# Side-chain swaps in a nanobody against an IDEAL domain-containing protein

The target was an IDEAL domain-containing protein from Bacillales.

Target sequence: MESYFVVTNKNGIKVQCLYYGNKQDNIVSGVETLKYGDILTVADYGKYVFGIGWYILIIVNEEINCFVPIKILEEAINSNNIQLMIELLTEHISLSYQLDKALEYKNKELFLCISNKHRHLQSLIEKISLISSAL

Starting nanobody, numbered sequentially like the target: QVQLQESGGGLVQAGGSLRLSCAASGSISTNYDFGWYRQAPGKEREQVAGIDNDGSTDYADSVKGRFTISRDNDTVYLQMNSLKPEDTAVYYCAAHVLYPFRTFRAYTYWGQGTQVTVSS

Computed backbone of the complex, before any changes:
Amino acid sequence: MESYFVVTNKNGIKVQCLYYGNKQDNIVSGVETLKYGDILTVADYGKYVFGIGWYILIIVNEEINCFVPIKILEEAINSNNIQLMIELLTEHISLSYQLDKALEYKNKELFLCISNKHRHLQSLIEKISLISSAL
Amino acid sequence: QVQLQESGGGLVQAGGSLRLSCAASGSISTNYDFGWYRQAPGKEREQVAGIDNDGSTDYADSVKGRFTISRDNDTVYLQMNSLKPEDTAVYYCAAHVLYPFRTFRAYTYWGQGTQVTVSS
Repeated sequence: MESYFVVTNKNGIKVQCLYYGNKQDNIVSGVETLKYGDILTVADYGKYVFGIGWYILIIVNEEINCFVPIKILEEAINSNNIQLMIELLTEHISLSYQLDKALEYKNKELFLCISNKHRHLQSLIEKISLISSAL
Repeated sequence: QVQLQESGGGLVQAGGSLRLSCAASGSISTNYDFGWYRQAPGKEREQVAGIDNDGSTDYADSVKGRFTISRDNDTVYLQMNSLKPEDTAVYYCAAHVLYPFRTFRAYTYWGQGTQVTVSS
């Protein structure tokens, strides 16, 4: 089962990437900005880069393959700059239910609080859905 | 839970050769790379050679052309030719293991080390 992450930092995250070509000397490095709403698939494949450490293959929006340092991904998870897609979808469903209950019980204060959170998450979910259907 | 056992160290005259071996057991990950490291007295441990799952190798500049790392399943070798007194160190086998499922847990497992002494 694959794990999908979503970039949840609105400014994105910058990562040092390695790209491997078909020839042995065709390795390119660069700094990439993973953008808000990008879907990251973490592959079951890594490389221990000599003198540096582990890199892991990620697939961005099912299009771009690059190797990134696992330390950067760990830091991004721990800082909530990327989050598991299933957790975001679960929270969206929960907020939608809570919003319906706030309306049903005519609780204006609760409705406004939940509505702000729901709106921001719904915008992200819609962005994710557009990326997913294009794949 | 990888166990590493080195062998092949010893005393050799400058210009000579040694072949180190390292047998790994207990590994079940498909993402593991081997490396040979060395530590001379008063110096930090340094990686001298590495080999990945695909057989790709890399070396420190100080040993390129003289040392060759190779791999046969879970056994890794270091062929050391044209040895110099400055190659004198304790040599450690290492297994770098990555468990990418659900997490990015990375571990380095070390052997106990084998002494290589190169006399002039």

All structures described here were modeled, and the effects on binding are estimates that no experiment has tested.

## CDR2, CDR3 and the neighboring CDR1

The first step, D58->Q in the binder's CDR2, left predicted binding essentially unchanged. The aspartate had rested against target F50. Glutamine, longer and neutral, kept that contact, reached V49 and hydrogen-bonded to the backbone of target Y48 and F50, while binder A106 lost its contact with target W54. The added bonds brought no net benefit, and the starting design remained the template for the next swap.

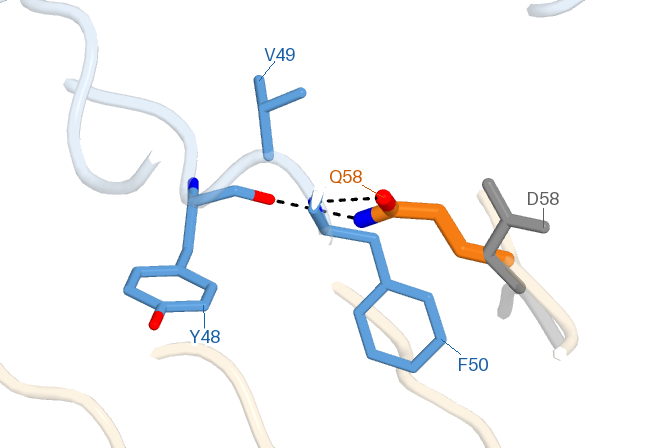
D58->Q beside target Y48, V49 and F50, with the old side chain in gray, the new one in orange and the target's residues in blue. Throughout, dashed lines are the polar contacts of just the one model drawn; the text counts only contacts that most of the models share.

In step 2, F101->V in CDR3 gave a predicted gain. The phenylalanine had only grazed target M1, and the smaller valine made no persistent contact. Elsewhere, binder N31 settled against target W54, while binder D33 lost a hydrogen bond to the backbone of target Y48 and binder D52 lost its salt bridge to target K47. These changes offered no clear explanation for the gain. The variant became the template.

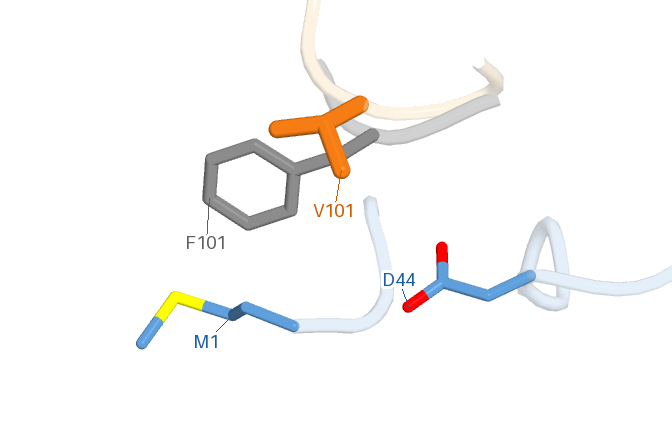
F101->V with target M1 and D44.

Step 3 combined Y32->A in CDR1 with D58->Y in CDR2, and the pair was computed to be strongly unfavorable. Binder Y32 had brushed target W54, and binder D58 had lain against target K23 and F50. After the swaps, the nanobody could not be placed on the target with confidence. Removing a ring may have unsettled CDR1, or adding one may have crowded the surface near F50, but the two effects could not be separated. Neither swap was kept.

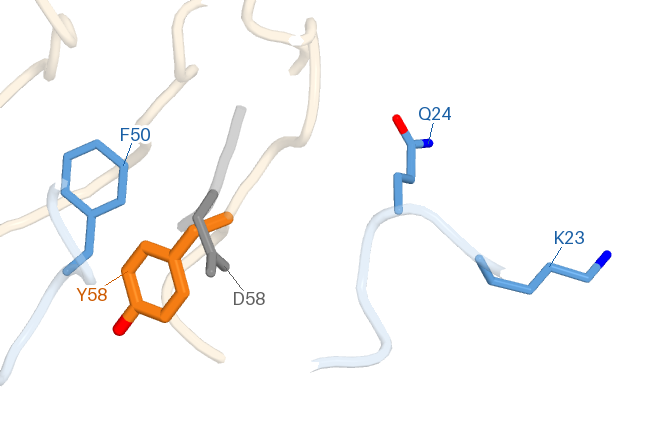
D58->Y with target K23, Q24 and F50.

Y59->F in CDR2 and L98->F in CDR3, made together in step 4, produced a predicted loss. Binder position 59 only skimmed target F50, with or without its hydroxyl. At position 98, leucine had sat against target W54 and I70, and phenylalanine spread further onto Y45, G46 and I56. Binder Y37 and Q47 gained hydrogen bonds to target Y48 and the G51 backbone, respectively, but binder N31 and D33 lost their packing against the target's aromatic residues. The larger ring may have displaced CDR1, although neither swap was tested alone. The template stayed as it was.

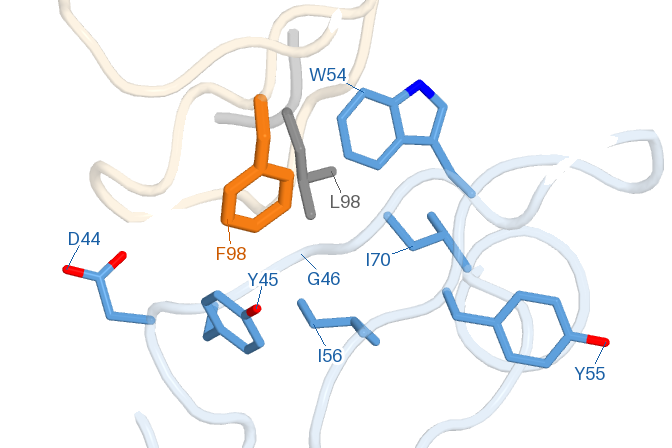
L98->F among target Y45, G46, W54, I56 and I70.

Step 5 introduced P100->V in CDR3, which made the nanobody more likely to bind, by the model. Proline and valine both lay against target D44, so no new contact accounted for the difference. Replacing proline frees the backbone from its ring while valine keeps a compact, nonpolar side chain, and this may have let the loop sit more comfortably. V100 was carried forward.

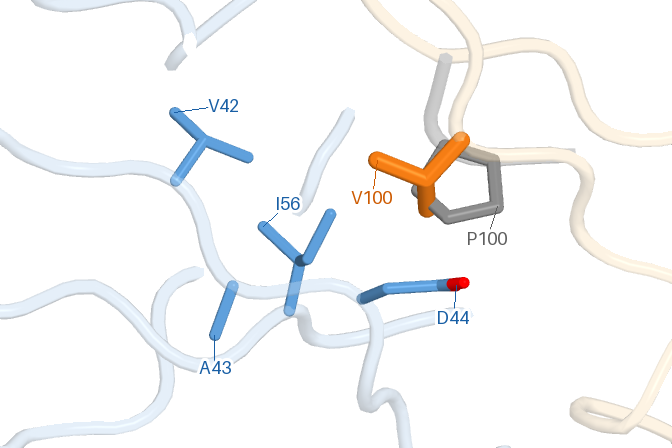
P100->V near target V42, A43, D44 and I56.

Step 6 paired two CDR1 swaps, Y32->T and D33->A, for a predicted gain. Their own contacts hardly changed: binder position 32 still brushed target W54, and position 33 still rested on target Y48. In CDR2, however, N53 gained a hydrogen bond to the target's G46 backbone and packed against W54, and D54 gained a hydrogen bond to target Y45. Binder A106 lost its contact with W54. Smaller side chains, and one less charge beside an aromatic ring, may have let CDR2 approach more closely, though the credit could not be divided between the swaps. Both entered the template.

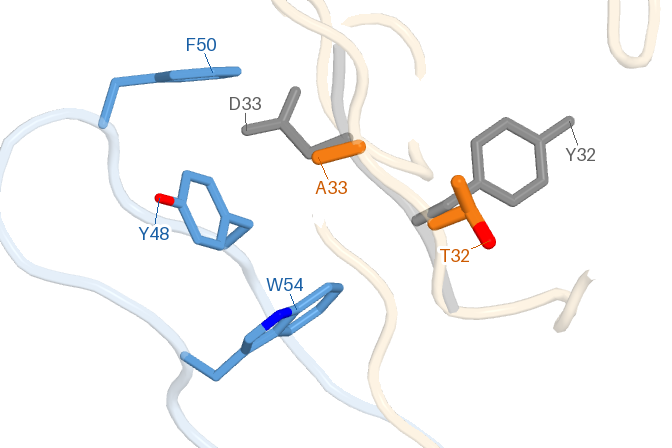
D33->A and Y32->T with target Y48, F50 and W54.

## Around target Y48 and K47

H96->Y in CDR3, the swap of step 7, was computed to be neutral. Histidine had both packed against target Y48 and hydrogen-bonded to it. Tyrosine gave up the bond but extended across target Y48, F50 and W54, while binder framework residue Q47 lost its contact with F50. Broader aromatic packing perhaps just compensated for these losses. The template kept H96.

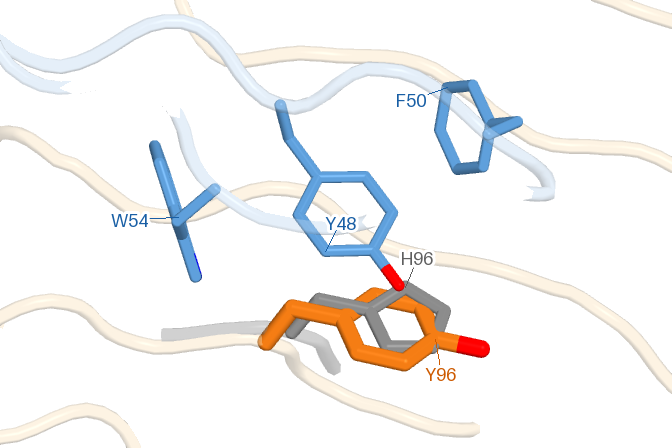
H96->Y against target Y48, F50 and W54.

Step 8 combined S56->D in CDR2 with the reversal V101->F in CDR3, and predicted binding held level. Binder S56 had made no lasting contact, whereas aspartate formed a salt bridge with target K47. Neither residue at position 101 engaged the target steadily. Restoring the phenylalanine without an evident cost suggested that the benefit of valine might depend on the surrounding sequence. The pair was not adopted.

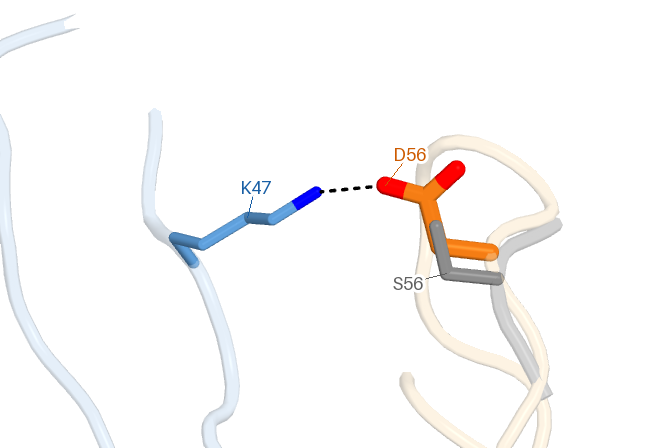
S56->D beside target K47.

In step 9, S56->D together with H96->Y yielded neither a predicted gain nor a loss. Binder D56 again paired with target K47, and binder Y96 again exchanged the hydrogen bond to target Y48 for contact with Y48, F50 and W54. Even in combination, the extra charge pair and wider packing did not displace the template.

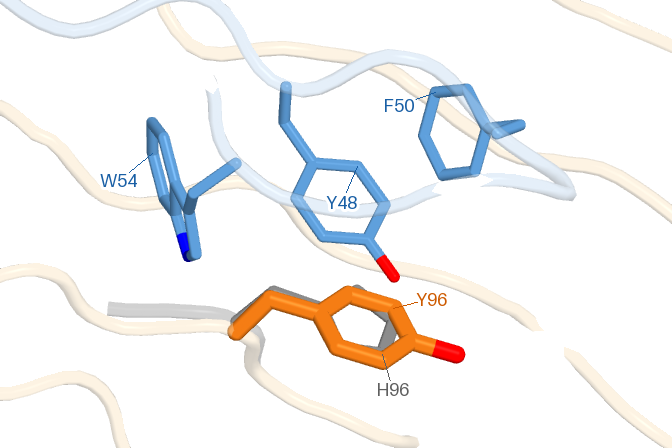
H96->Y with target Y48, F50 and W54.

Made alone in step 10, S56->D left the nanobody about as likely to bind, by the model. The salt bridge to target K47 appeared once more where serine had contributed no stable contact. Binder D54 already paired with that lysine, so a second carboxylate may have added too little to repay the cost of shedding its water. Serine was retained.

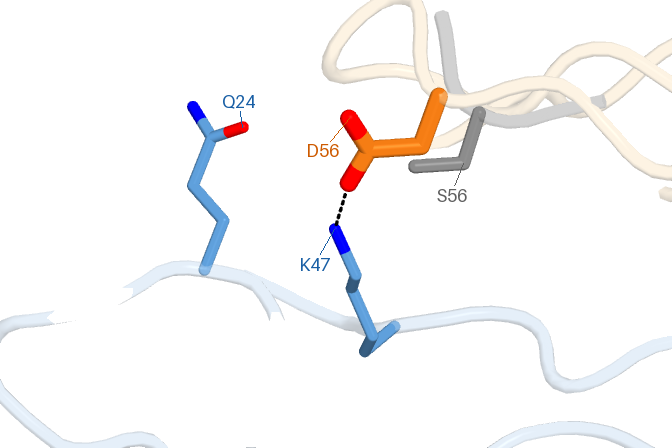
S56->D near target Q24 and K47.

Step 11 made the CDR2 swap G50->A, with no appreciable predicted effect. Glycine had lain at the edge of target F50, and alanine lightly touched both Y48 and F50. Target W54 gained a contact with binder A33 and lost one with binder N31, while binder Q47 formed a hydrogen bond to the target's G51 backbone. The added methyl group seemed mainly to redistribute contacts, and it was not kept.

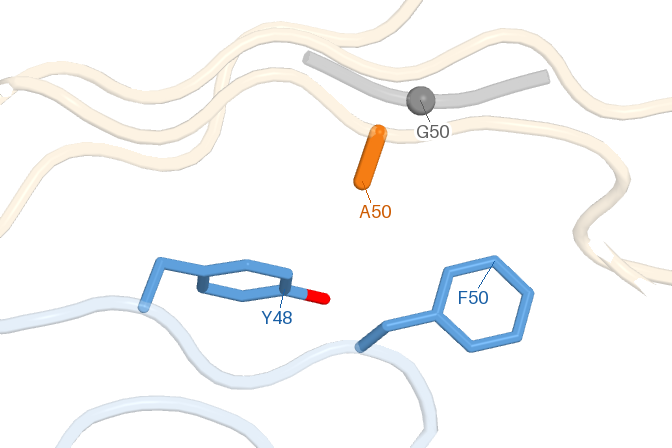
G50->A next to target Y48 and F50.

The computed outcome of step 12, D54->E in CDR2, was likewise neutral. Glutamate preserved the aspartate's hydrogen bond to target Y45 and its salt bridge to K47, and the longer chain also bonded to target Y20. Binder A106 regained contact with target W54. The site apparently accepted an acid of either length, and the template kept D54.

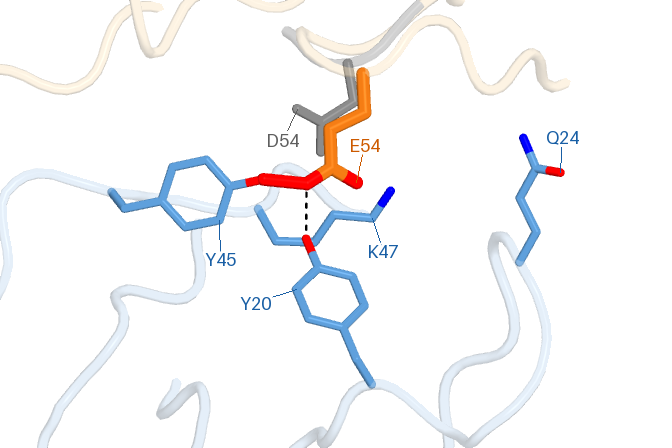
D54->E among target Y20, Q24, Y45 and K47.

## The helical patch and the loop at target D44

Step 13 joined T32->V in CDR1 to F104->Y in CDR3 and was computed to be unfavorable. Binder position 32 remained marginal to target W54. Binder F104 had nestled against the target's strand residue I56 and helical residues I70, L73, E74 and I77, but tyrosine retained only L73 and I77. Binder N53 and L98 also lost packing against target W54 and I56, respectively. A hydroxyl may have been hard to accommodate in this largely nonpolar patch, although a contribution from V32 could not be excluded. Both swaps were set aside.

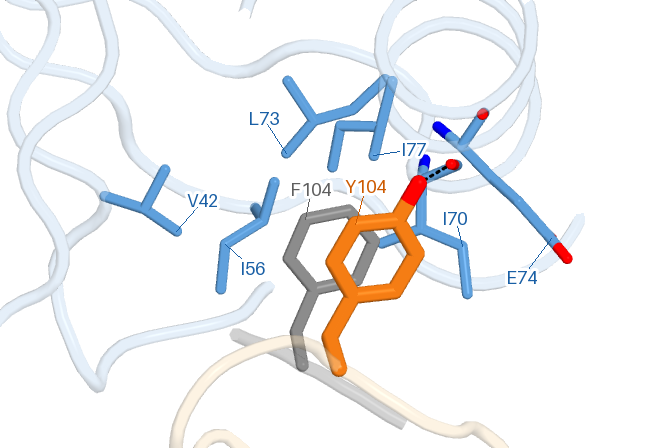
F104->Y with target V42, I56, I70, L73, E74 and I77.

A predicted loss followed N31->D in CDR1 in step 14. The asparagine had hydrogen-bonded to target D44 and the G46 backbone while packing against Y45 and W54. Aspartate, almost identical in shape, kept the packing and the backbone bond, but placed a negative charge next to D44 instead of donating a hydrogen bond to it. Repulsion and the missing bond were the likely causes, and N31 stayed.

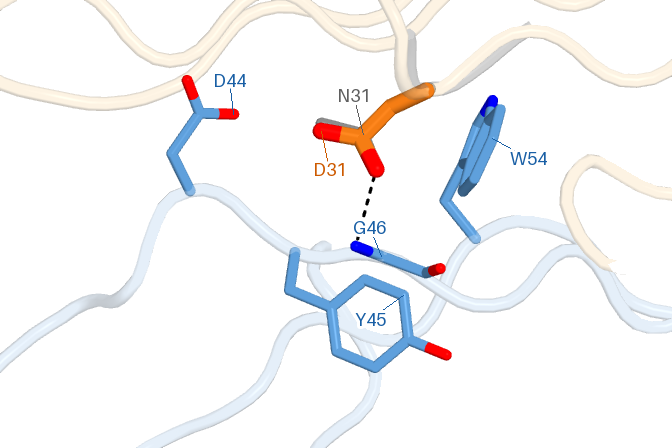
N31->D beside target D44, Y45, G46 and W54.

With F104->N in CDR3, step 15 made the nanobody less likely to bind, by the model. In place of the ring's broad packing, the small, polar asparagine made only glancing contact with target V42, I56, L73 and E74. Binder V100 picked up target I56, but binder R102 lost its backbone hydrogen bond to target S3. This single swap supported the inference that the patch prefers a large, nonpolar side chain, and F104 was retained.

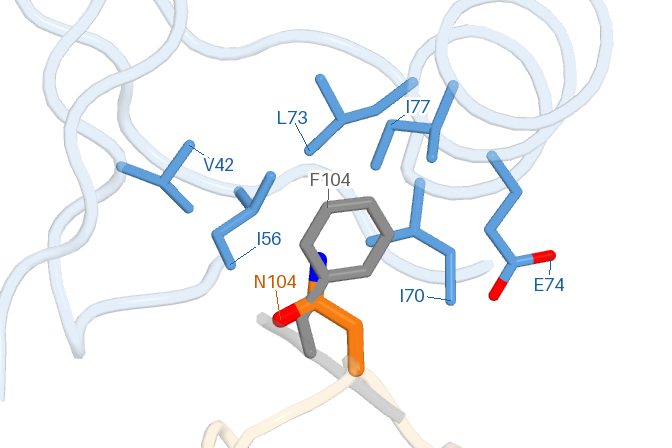
F104->N with target V42, I56, I70, L73, E74 and I77.

## The aromatic surface of target Y48, F50 and W54

Step 16 returned to CDR3 with H96->F, which made no real difference to predicted binding. Like tyrosine, phenylalanine covered target Y48, F50 and W54 and lacked the histidine's hydrogen bond to Y48. The similar outcomes suggested that the tyrosine hydroxyl had mattered little. The template was unchanged.

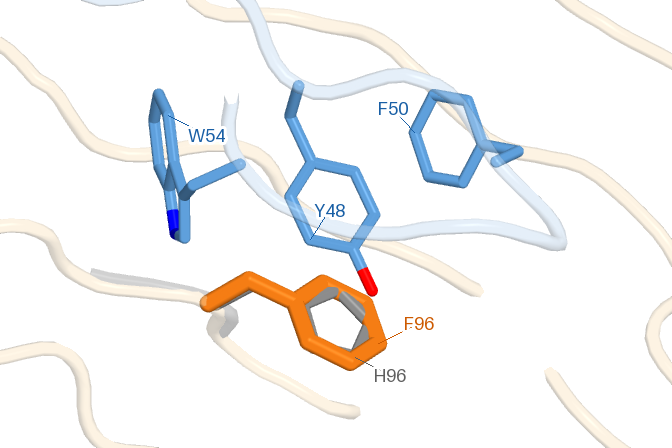
H96->F against target Y48, F50 and W54.

H96->M, in step 17, was also computed to be on a par with the template. The flexible methionine lay against target Y48 and F50, again without the hydrogen bond. Neither that bond nor a ring therefore seemed essential at binder position 96, where all four residues tried shared packing against Y48. Histidine remained.

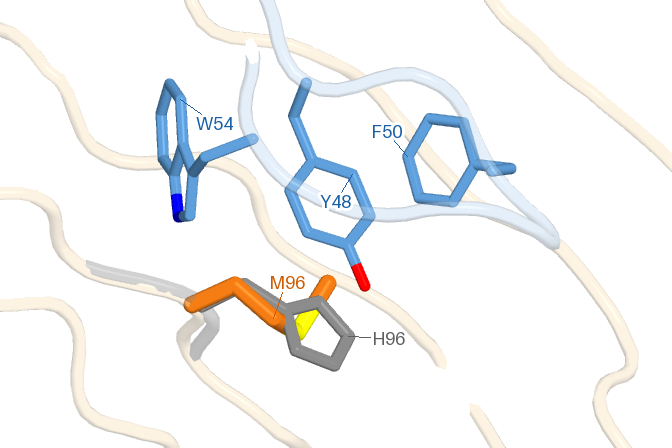
H96->M with target Y48, F50 and W54.

In step 18, F34->V in CDR1 left the predicted likelihood of binding much the same. Both side chains made only slight contact with target F50. Binder A33 gained packing against F50, while binder N53 lost its packing against target W54. Position 34 appeared peripheral to the interface, and the swap was not carried forward.

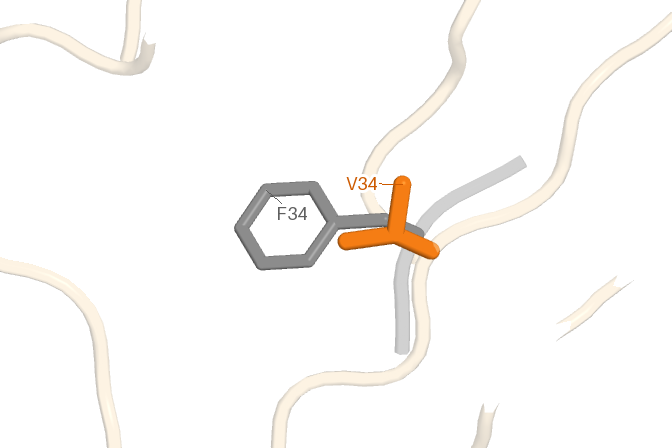
F34->V, with no target residue close enough to be drawn.

## The resulting design and the target's preferences

The best design overall was the template from step 6, carrying Y32->T, D33->A, P100->V and F101->V. It showed a large predicted gain over the starting nanobody, although its modeled interface was only moderately confident.

Final sequence: QVQLQESGGGLVQAGGSLRLSCAASGSISTNTAFGWYRQAPGKEREQVAGIDNDGSTDYADSVKGRFTISRDNDTVYLQMNSLKPEDTAVYYCAAHVLYVVRTFRAYTYWGQGTQVTVSS

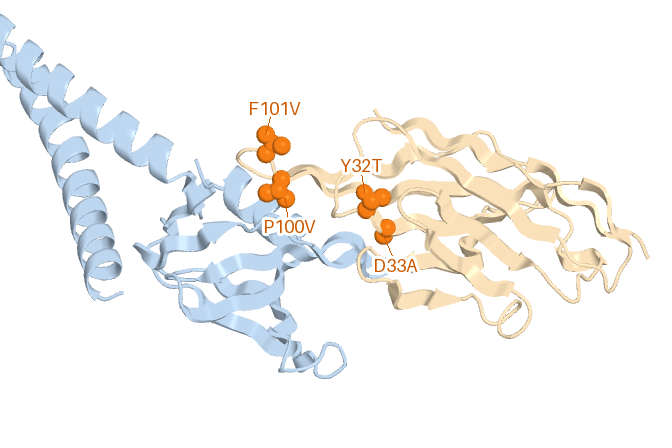
The whole final complex, with the target in pale blue, the binder in pale orange and the side chains that differ from the start as orange spheres.

The predictions favored a large, nonpolar side chain at binder position 104, where phenylalanine covered target I56, I70, L73, E74 and I77, with L98 alongside on target W54, I56 and I70. At binder position 31 they favored a neutral hydrogen-bond donor facing target D44. Binder N53 bonded to the target's G46 backbone, and an acid of either length at binder position 54 engaged target Y45 and K47. Against target Y48, binder position 96 accepted histidine, tyrosine, phenylalanine or methionine. The predicted gains came from the small T32 and A33 as a pair, from valine in place of proline at 100 and, less consistently, from valine at 101.

The predictions argued against a negative charge at binder position 31 and a small, polar residue at 104. They also cautioned against tyrosine at 104 or 58 and phenylalanine at 98, though each was tested only alongside another swap. Extra polar contacts from binder positions 54, 56 and 58 brought no computed advantage, so the model favored preserving the nonpolar fit and the existing hydrogen bonds at N31 over adding bonds around them.